# Fitting a nanobody to a STAS/SEC14 domain-containing protein

An arginine on a target helix stands out at this site: the starting nanobody's CDR3 loop surrounds it with backbone hydrogen bonds and a salt bridge. The target is a STAS/SEC14 domain-containing protein from Desulfosarcina, possibly a single domain of it.

Target sequence: MPIQRHTDQAKRLTILTATGEVLVDEIVEVVSAFKDDLPALNILWDFRKAYLTESFESEFTRGIAKLAKTSVGLRRDGKTAYVASSDLVFGMCRMFTTQLGLEGALHSTMVFREMDEALKWLCD

Starting nanobody: QVQLVETGGGLVQAGGSLRLSCAASGSTFSIIQMGWFRQAPGKEREFVATISSLGGSTYYADSVKGRFTISRDNGKNMVYLQMHSLKPEDTAIYYCAALDVSRDYAESYFDYWGQGTQVTVSS

Structure prediction before any mutation:
Amino acid sequence: MPIQRHTDQAKRLTILTATGEVLVDEIVEVVSAFKDDLPALNILWDFRKAYLTESFESEFTRGIAKLAKTSVGLRRDGKTAYVASSDLVFGMCRMFTTQLGLEGALHSTMVFREMDEALKWLCD
Amino acid sequence: QVQLVETGGGLVQAGGSLRLSCAASGSTFSIIQMGWFRQAPGKEREFVATISSLGGSTYYADSVKGRFTISRDNGKNMVYLQMHSLKPEDTAIYYCAALDVSRDYAESYFDYWGQGTQVTVSS
């Protein structure tokens, strides 16, 4: 399922919305495009209507390696939030972002269950 | 509400092997990832290996690939680090860490940490 990208310039926020099954390659494709079409200062991944299957899990290691390579040198002062309501998607977001952080790929990142808490944090 | 206790550290000669164990107790059913970190005197704590509860995916720091193996016994809430071909550079305090899904929100780092176990590799 394609991930939808929308930027609110007034809020300096790029929102990436996933609906239905999320594939690792869809995430990699979106992030790989950042060098050619820069996101806003702050980024929000909205996974509230997304689900993951064993196909995502089986590609997890490859996805981490690709994203770490793609994200090298993209350290910024901005914030990245992930919003996921289900335990499965929330847990996958936490593992994914934690491992990316260990590879040096992420900065100022949090995972939330509620959209309004994520937006509040992003506007701080 | 989660305790992590490392065991298995000790003194070993270069080229030797050692197996570290981490026992998790308390409210452990929501732990989704565990890992090993190490800290040598005067250095920052560094990532060694992680293992997820979902599919058993493993990750290793470049400095330990091919020499160390992380594994998990889900029935006993145990995580292991099997170390082979040990070098003096592997000398450090080794810490177990765990990631918990029960949080309402969290930064991208581990929630619980053990007190560590010393590994010393002599030349």

That arginine is the target's Arg94. All structures and binding changes here are computed, and none has been measured. Each variant is built from and compared with the incumbent, the best design so far. Substituted residues belong to the binder, and the residues they touch belong to the target.

1. What follows from isoleucine in place of Leu54 and glycine in place of Glu107? Leu54, in CDR2, touches Met92 and Met95; Glu107, in CDR3, touches Met110 and hydrogen-bonds to Arg94 through its backbone. Prediction: The variant scores above the start and becomes the incumbent. Ile54 adds Leu88, while Gly107 keeps the backbone bond but leaves Met110. Broader hydrophobic packing or a freer loop could be responsible.

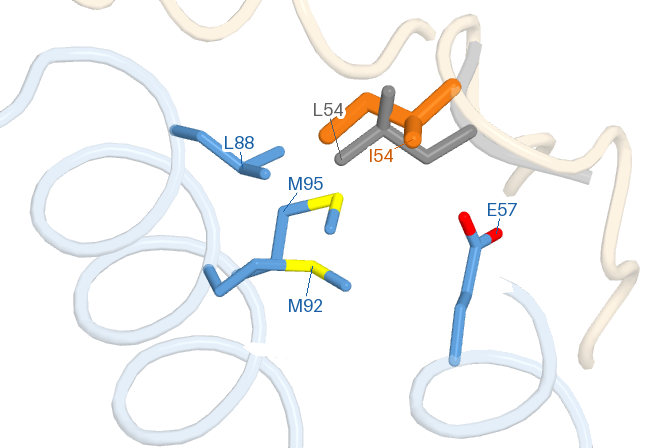
Isoleucine in place of Leu54 near target Glu57, Leu88, Met92 and Met95, with the old side chain gray, the new orange and the target blue. Only one of the repeated predictions is pictured each time, with dashes for its possible hydrogen bonds; the text goes by what most predictions agree on, which may be fewer bonds.

2. How does arginine fare in place of Ile32, a CDR1 residue resting against Gly91 and Met95? Prediction: It scores far below the incumbent. No reliable binding pose emerges, so contacts cannot explain the drop.

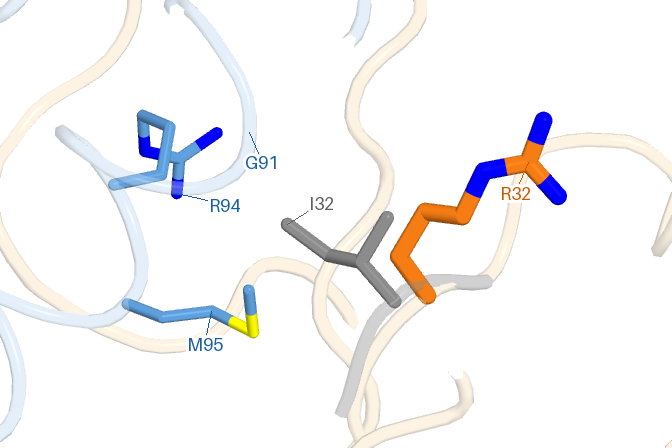
Arginine in place of Ile32, near target Gly91, Arg94 and Met95.

3. What about arginine in place of Tyr59 and serine in place of Phe110? Tyr59, in CDR2, touches and hydrogen-bonds to Glu103; Phe110, in CDR3, lies against Thr98. Prediction: The pair is predicted to be severely damaging, and the binder cannot be placed with confidence. Losing either aromatic ring may cost important packing.

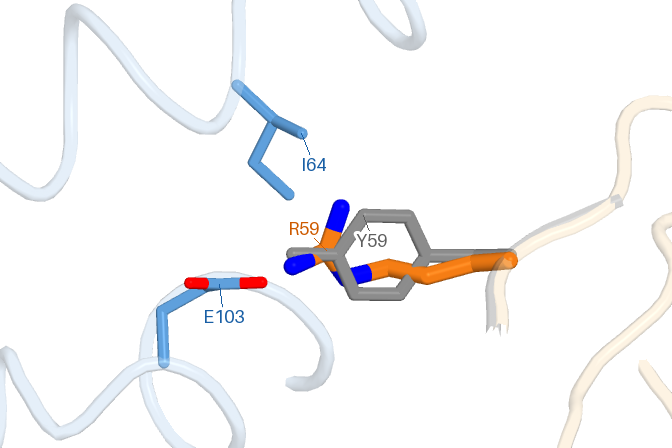
Arginine in place of Tyr59, overlaid on the earlier pose, near target Ile64 and Glu103.

4. How does CDR2 take valine in place of Thr50 and tyrosine in place of Ser52? Thr50 grazes Gln99, and Ser52 hydrogen-bonds to Glu57. Prediction: This variant scores far below the incumbent. Tyr52 reaches Phe60, Met95 and Gln99, but binder positions 52 and 55 lose their bonds to Glu57. The ring may be too bulky, or the threonine hydroxyl may matter.

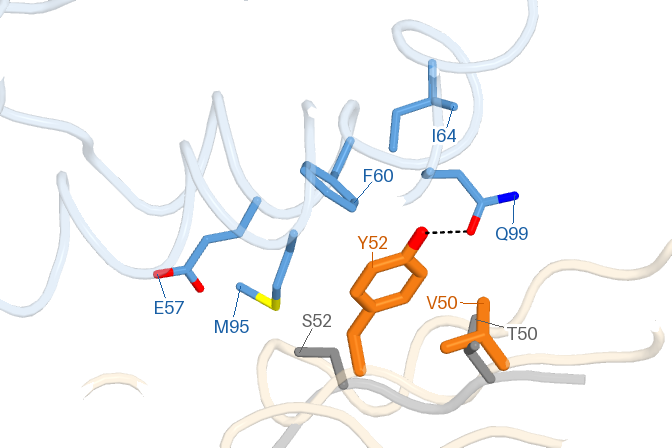
Valine in place of Thr50 and tyrosine in place of Ser52, near target Glu57, Phe60, Met95 and Gln99.

5. What does glycine do in place of Asp100, a CDR3 residue whose backbone bonds to Arg94? Prediction: It is predicted to be advantageous and is carried forward. The bond survives, and binder Ser52 and Tyr59 gain packing against Met95 and Gln99, respectively. Glycine may let the loop settle more comfortably.

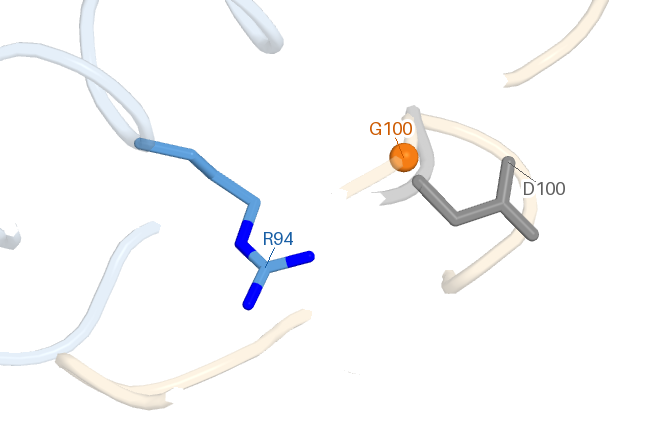
Glycine in place of Asp100, beside target Arg94.

6. What comes of phenylalanine in place of Ile32 and glutamate in place of Asp104? Ile32 touches Gly91; Asp104, in CDR3, pairs backbone to backbone with Arg113. Prediction: The pair is predicted to be tolerated, scoring about level, and the incumbent stays. Glu104 keeps the pairing and Phe32 adds Leu88 and Met95, but binder Ser57 releases Glu57, perhaps cancelling the gain.

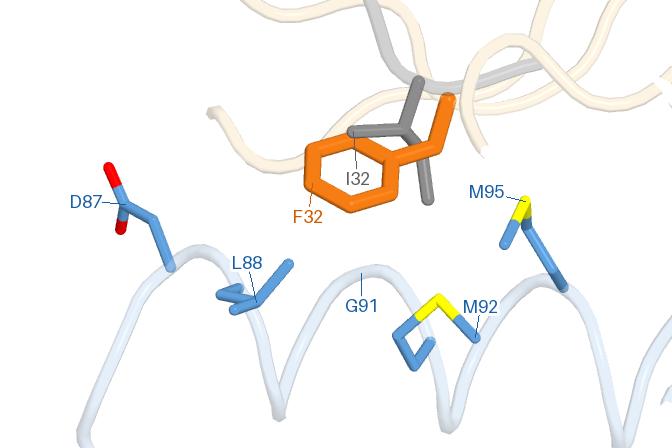
Phenylalanine in place of Ile32, near target Leu88, Gly91 and Met95.

7. How does lysine fare in place of Ser57, which hydrogen-bonds to Glu57 and touches Thr61 from CDR2? Prediction: It scores below the incumbent. Lys57 lies against Glu57 and Ser58 without those bonds. Despite the complementary charge, a long side chain seems to fit poorly.

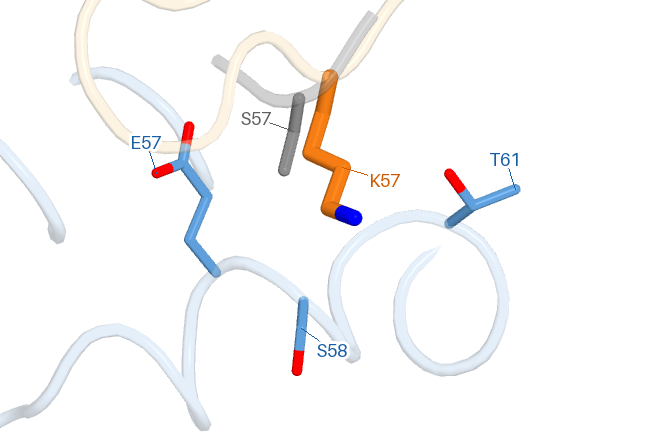
Lysine in place of Ser57, near target Glu57, Ser58 and Thr61.

8. What about arginine in place of that same Ser57, with aspartate in place of Tyr109, whose CDR3 backbone bonds to Arg94? Prediction: Together they score far below the incumbent. Arg57 touches Glu57 and Ser58 but loses serine's bonds; Asp109 keeps its backbone bond. Excess length at 57 or the missing ring at 109 could contribute.

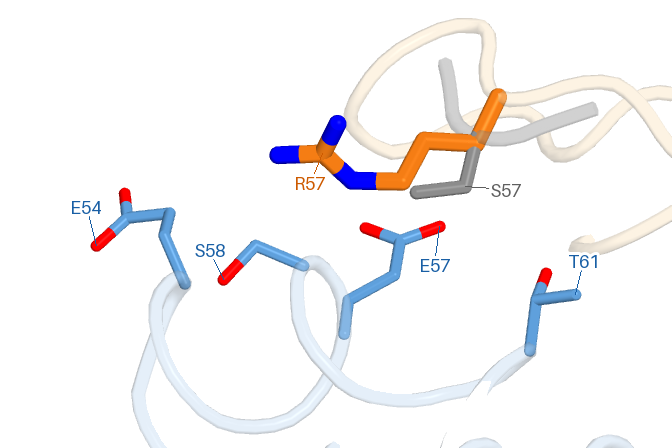
Arginine in place of Ser57, near target Glu54, Glu57, Ser58 and Thr61.

9. How does CDR3 take lysine in place of Arg103 and asparagine in place of Gly107? Their backbones bond to Arg113 and Arg94, respectively, and Arg103 sits near the like-charged Arg94. Prediction: The pair is predicted to be damaging. Both bonds persist and the close like-charge contact disappears, so these contacts do not explain the result. Elsewhere, packing against target Thr61 and Thr98 diminishes.

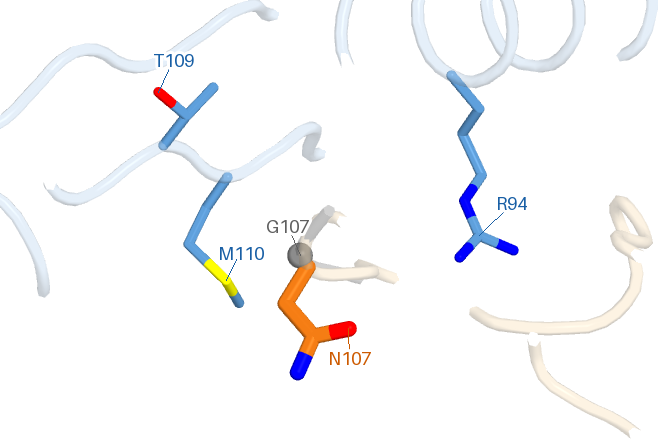
Asparagine in place of Gly107, near target Arg94, Thr109 and Met110.

10. What does valine do in place of Leu99, which rests against Arg94 and Thr98 from CDR3? Prediction: Valine scores below leucine. It keeps Arg94 but loses Thr98, probably because it is too short to span both.

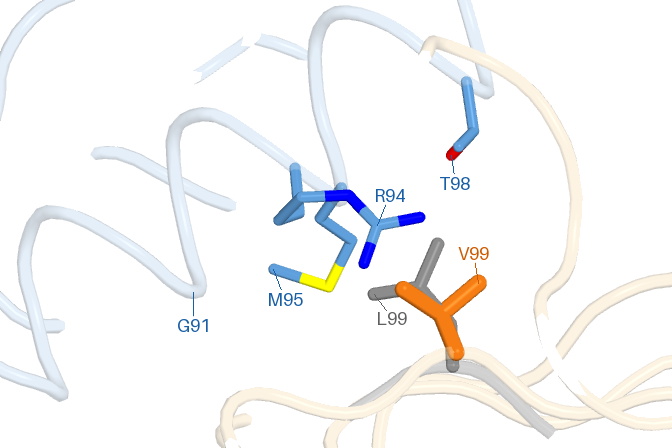
Valine in place of Leu99, near target Arg94, Met95 and Thr98.

11. What follows from tryptophan in place of Gln33, a CDR1 neighbor of target Met95? Prediction: The substitution is predicted to be severely damaging. The pose becomes uncertain, possibly because the large indole ring finds no room against the helix.

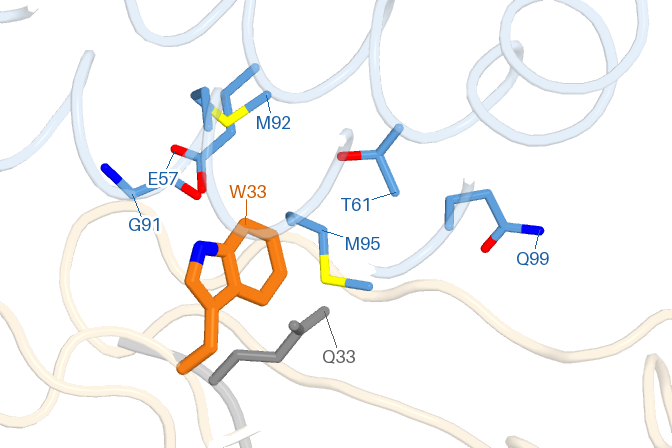
Tryptophan in place of Gln33, near target Met92, Met95 and Gln99.

12. What comes of glutamate in place of Asp104 and threonine in place of Ala106? These CDR3 residues pair with the backbones of Arg113 and Val111, respectively, and Ala106 also touches Arg94. Prediction: The variant scores far below the incumbent. Both pairings vanish, and Thr106 only grazes Met110. Since Glu104 keeps its pairing in variant 6, branched threonine is the likelier cause, though it is not tested alone.

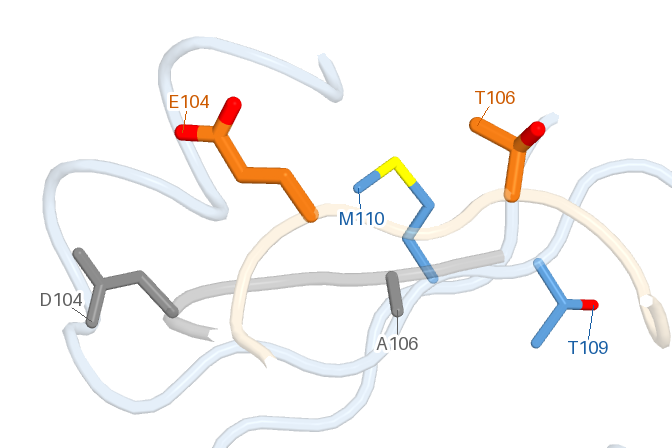
Glutamate in place of Asp104 and threonine in place of Ala106, near target Thr109 and Met110, with the old binder overlaid on the new pose.

13. What about arginine in place of Ile32 and leucine in place of Ser52? Ile32 touches Gly91; Ser52 bonds to Glu57 and touches Met95. Prediction: The pair scores above the incumbent and replaces it. Arg32 lies against Met95, Leu52 meets Phe60, Met95 and Gln99, and binder Ile54 packs more widely. Hydrophobic contact plausibly outweighs the lost hydrogen bonds. Given variant 2, arginine's effect appears to depend on its surroundings.

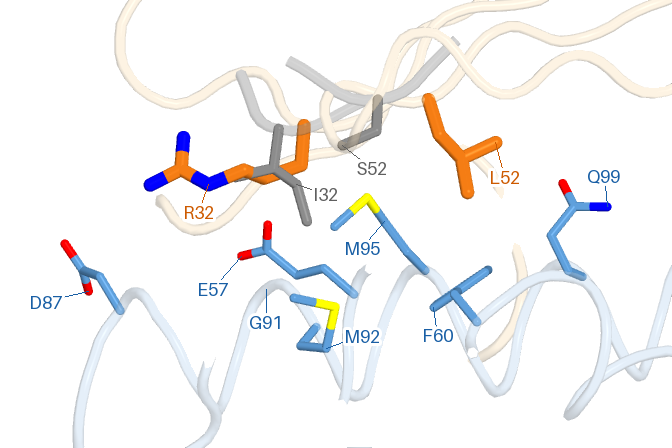
Arginine in place of Ile32 and leucine in place of Ser52, near target Glu57, Phe60, Met95 and Gln99.

14. How do leucine in place of Tyr59 and glutamine in place of Ala106 fare? Tyr59 now bonds to Thr61 and touches Gln99; Ala106 still meets Arg94 and Val111. Prediction: They are predicted to be severely damaging. The pose shifts, with Leu59 against Ile64 and Met95, and Gln106 against Met110. Losing the Thr61 bond or the Val111 pairing may unseat the binder.

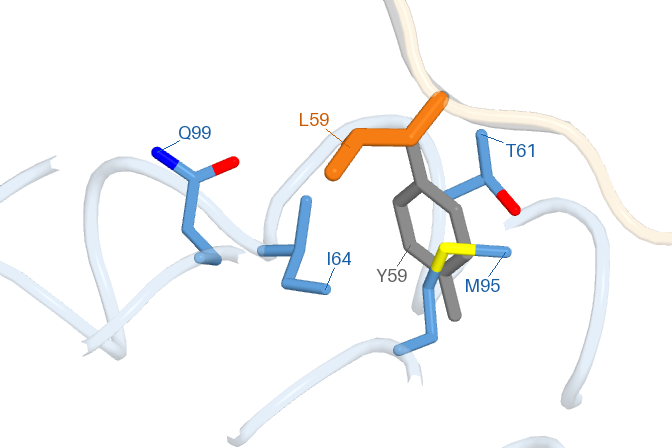
Leucine in place of Tyr59, near target Thr61, Ile64, Met95 and Gln99, with the old binder overlaid on the new pose.

15. What does lysine do in place of Ser57, now that the serine only brushes Thr61? Prediction: It scores far below the incumbent. Lysine also just brushes Thr61, while binder Leu52 loses Gln99 and binder Val101 loses Asp87. Its length may disturb packing elsewhere.

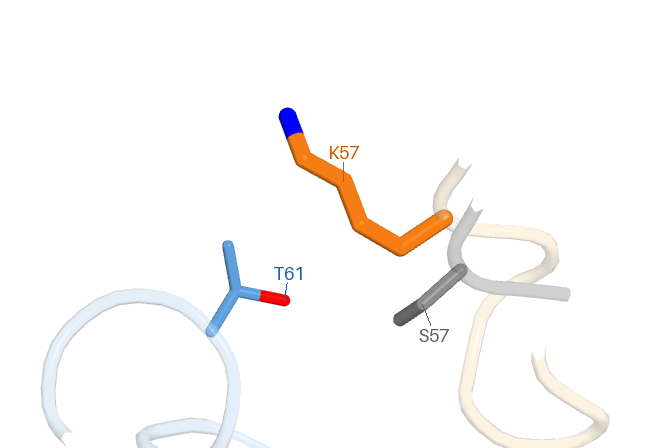
Lysine in place of Ser57, beside target Thr61.

16. What follows from glutamine in place of Thr50, which lightly touches Gln99 and Leu102? Prediction: The variant scores far below the incumbent and yields no dependable pose. This position may lack room for a longer side chain.

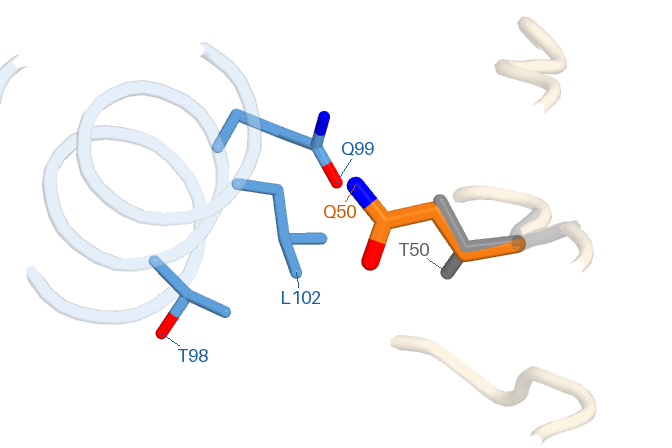
Glutamine in place of Thr50, overlaid on the earlier pose, near target Thr98, Gln99 and Leu102.

The best design is variant 13, carrying Arg32, Leu52, Ile54, Gly100 and Gly107. It scores far above the start, and its interface is predicted with confidence.

Final nanobody: QVQLVETGGGLVQAGGSLRLSCAASGSTFSIRQMGWFRQAPGKEREFVATILSIGGSTYYADSVKGRFTISRDNGKNMVYLQMHSLKPEDTAIYYCAALGVSRDYAGSYFDYWGQGTQVTVSS

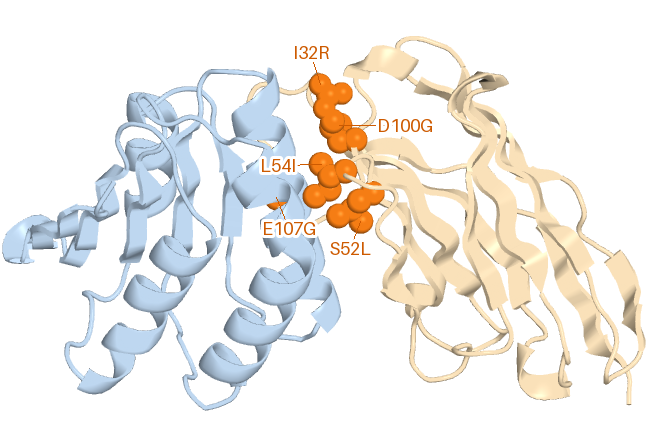
The final complex, with the target pale blue, the binder pale orange and side chains that differ from the start as orange spheres.

The predictions favor a CDR3 that grips this target largely through its backbone. Binder Gly100, Gly107 and Tyr109 bond to target Arg94, supported by a salt bridge from binder Asp111, while binder Asp104 and Ala106 pair with target Arg113 and Val111. Small residues appear to suit positions 100, 106 and 107, with leucine at 99 to reach target Thr98.

Around target Phe60, Met92 and Met95, the predictions favor aliphatic side chains at binder positions 52 and 54, with Gln33 and Tyr59 supplying hydrogen bonds nearby and compact Thr50 and Ser57 retained. They disfavor tryptophan at 33, glutamine at 50 and long cationic residues at 57. Arginine at 32 is favored only in a design that also carries Leu52 and Gly100.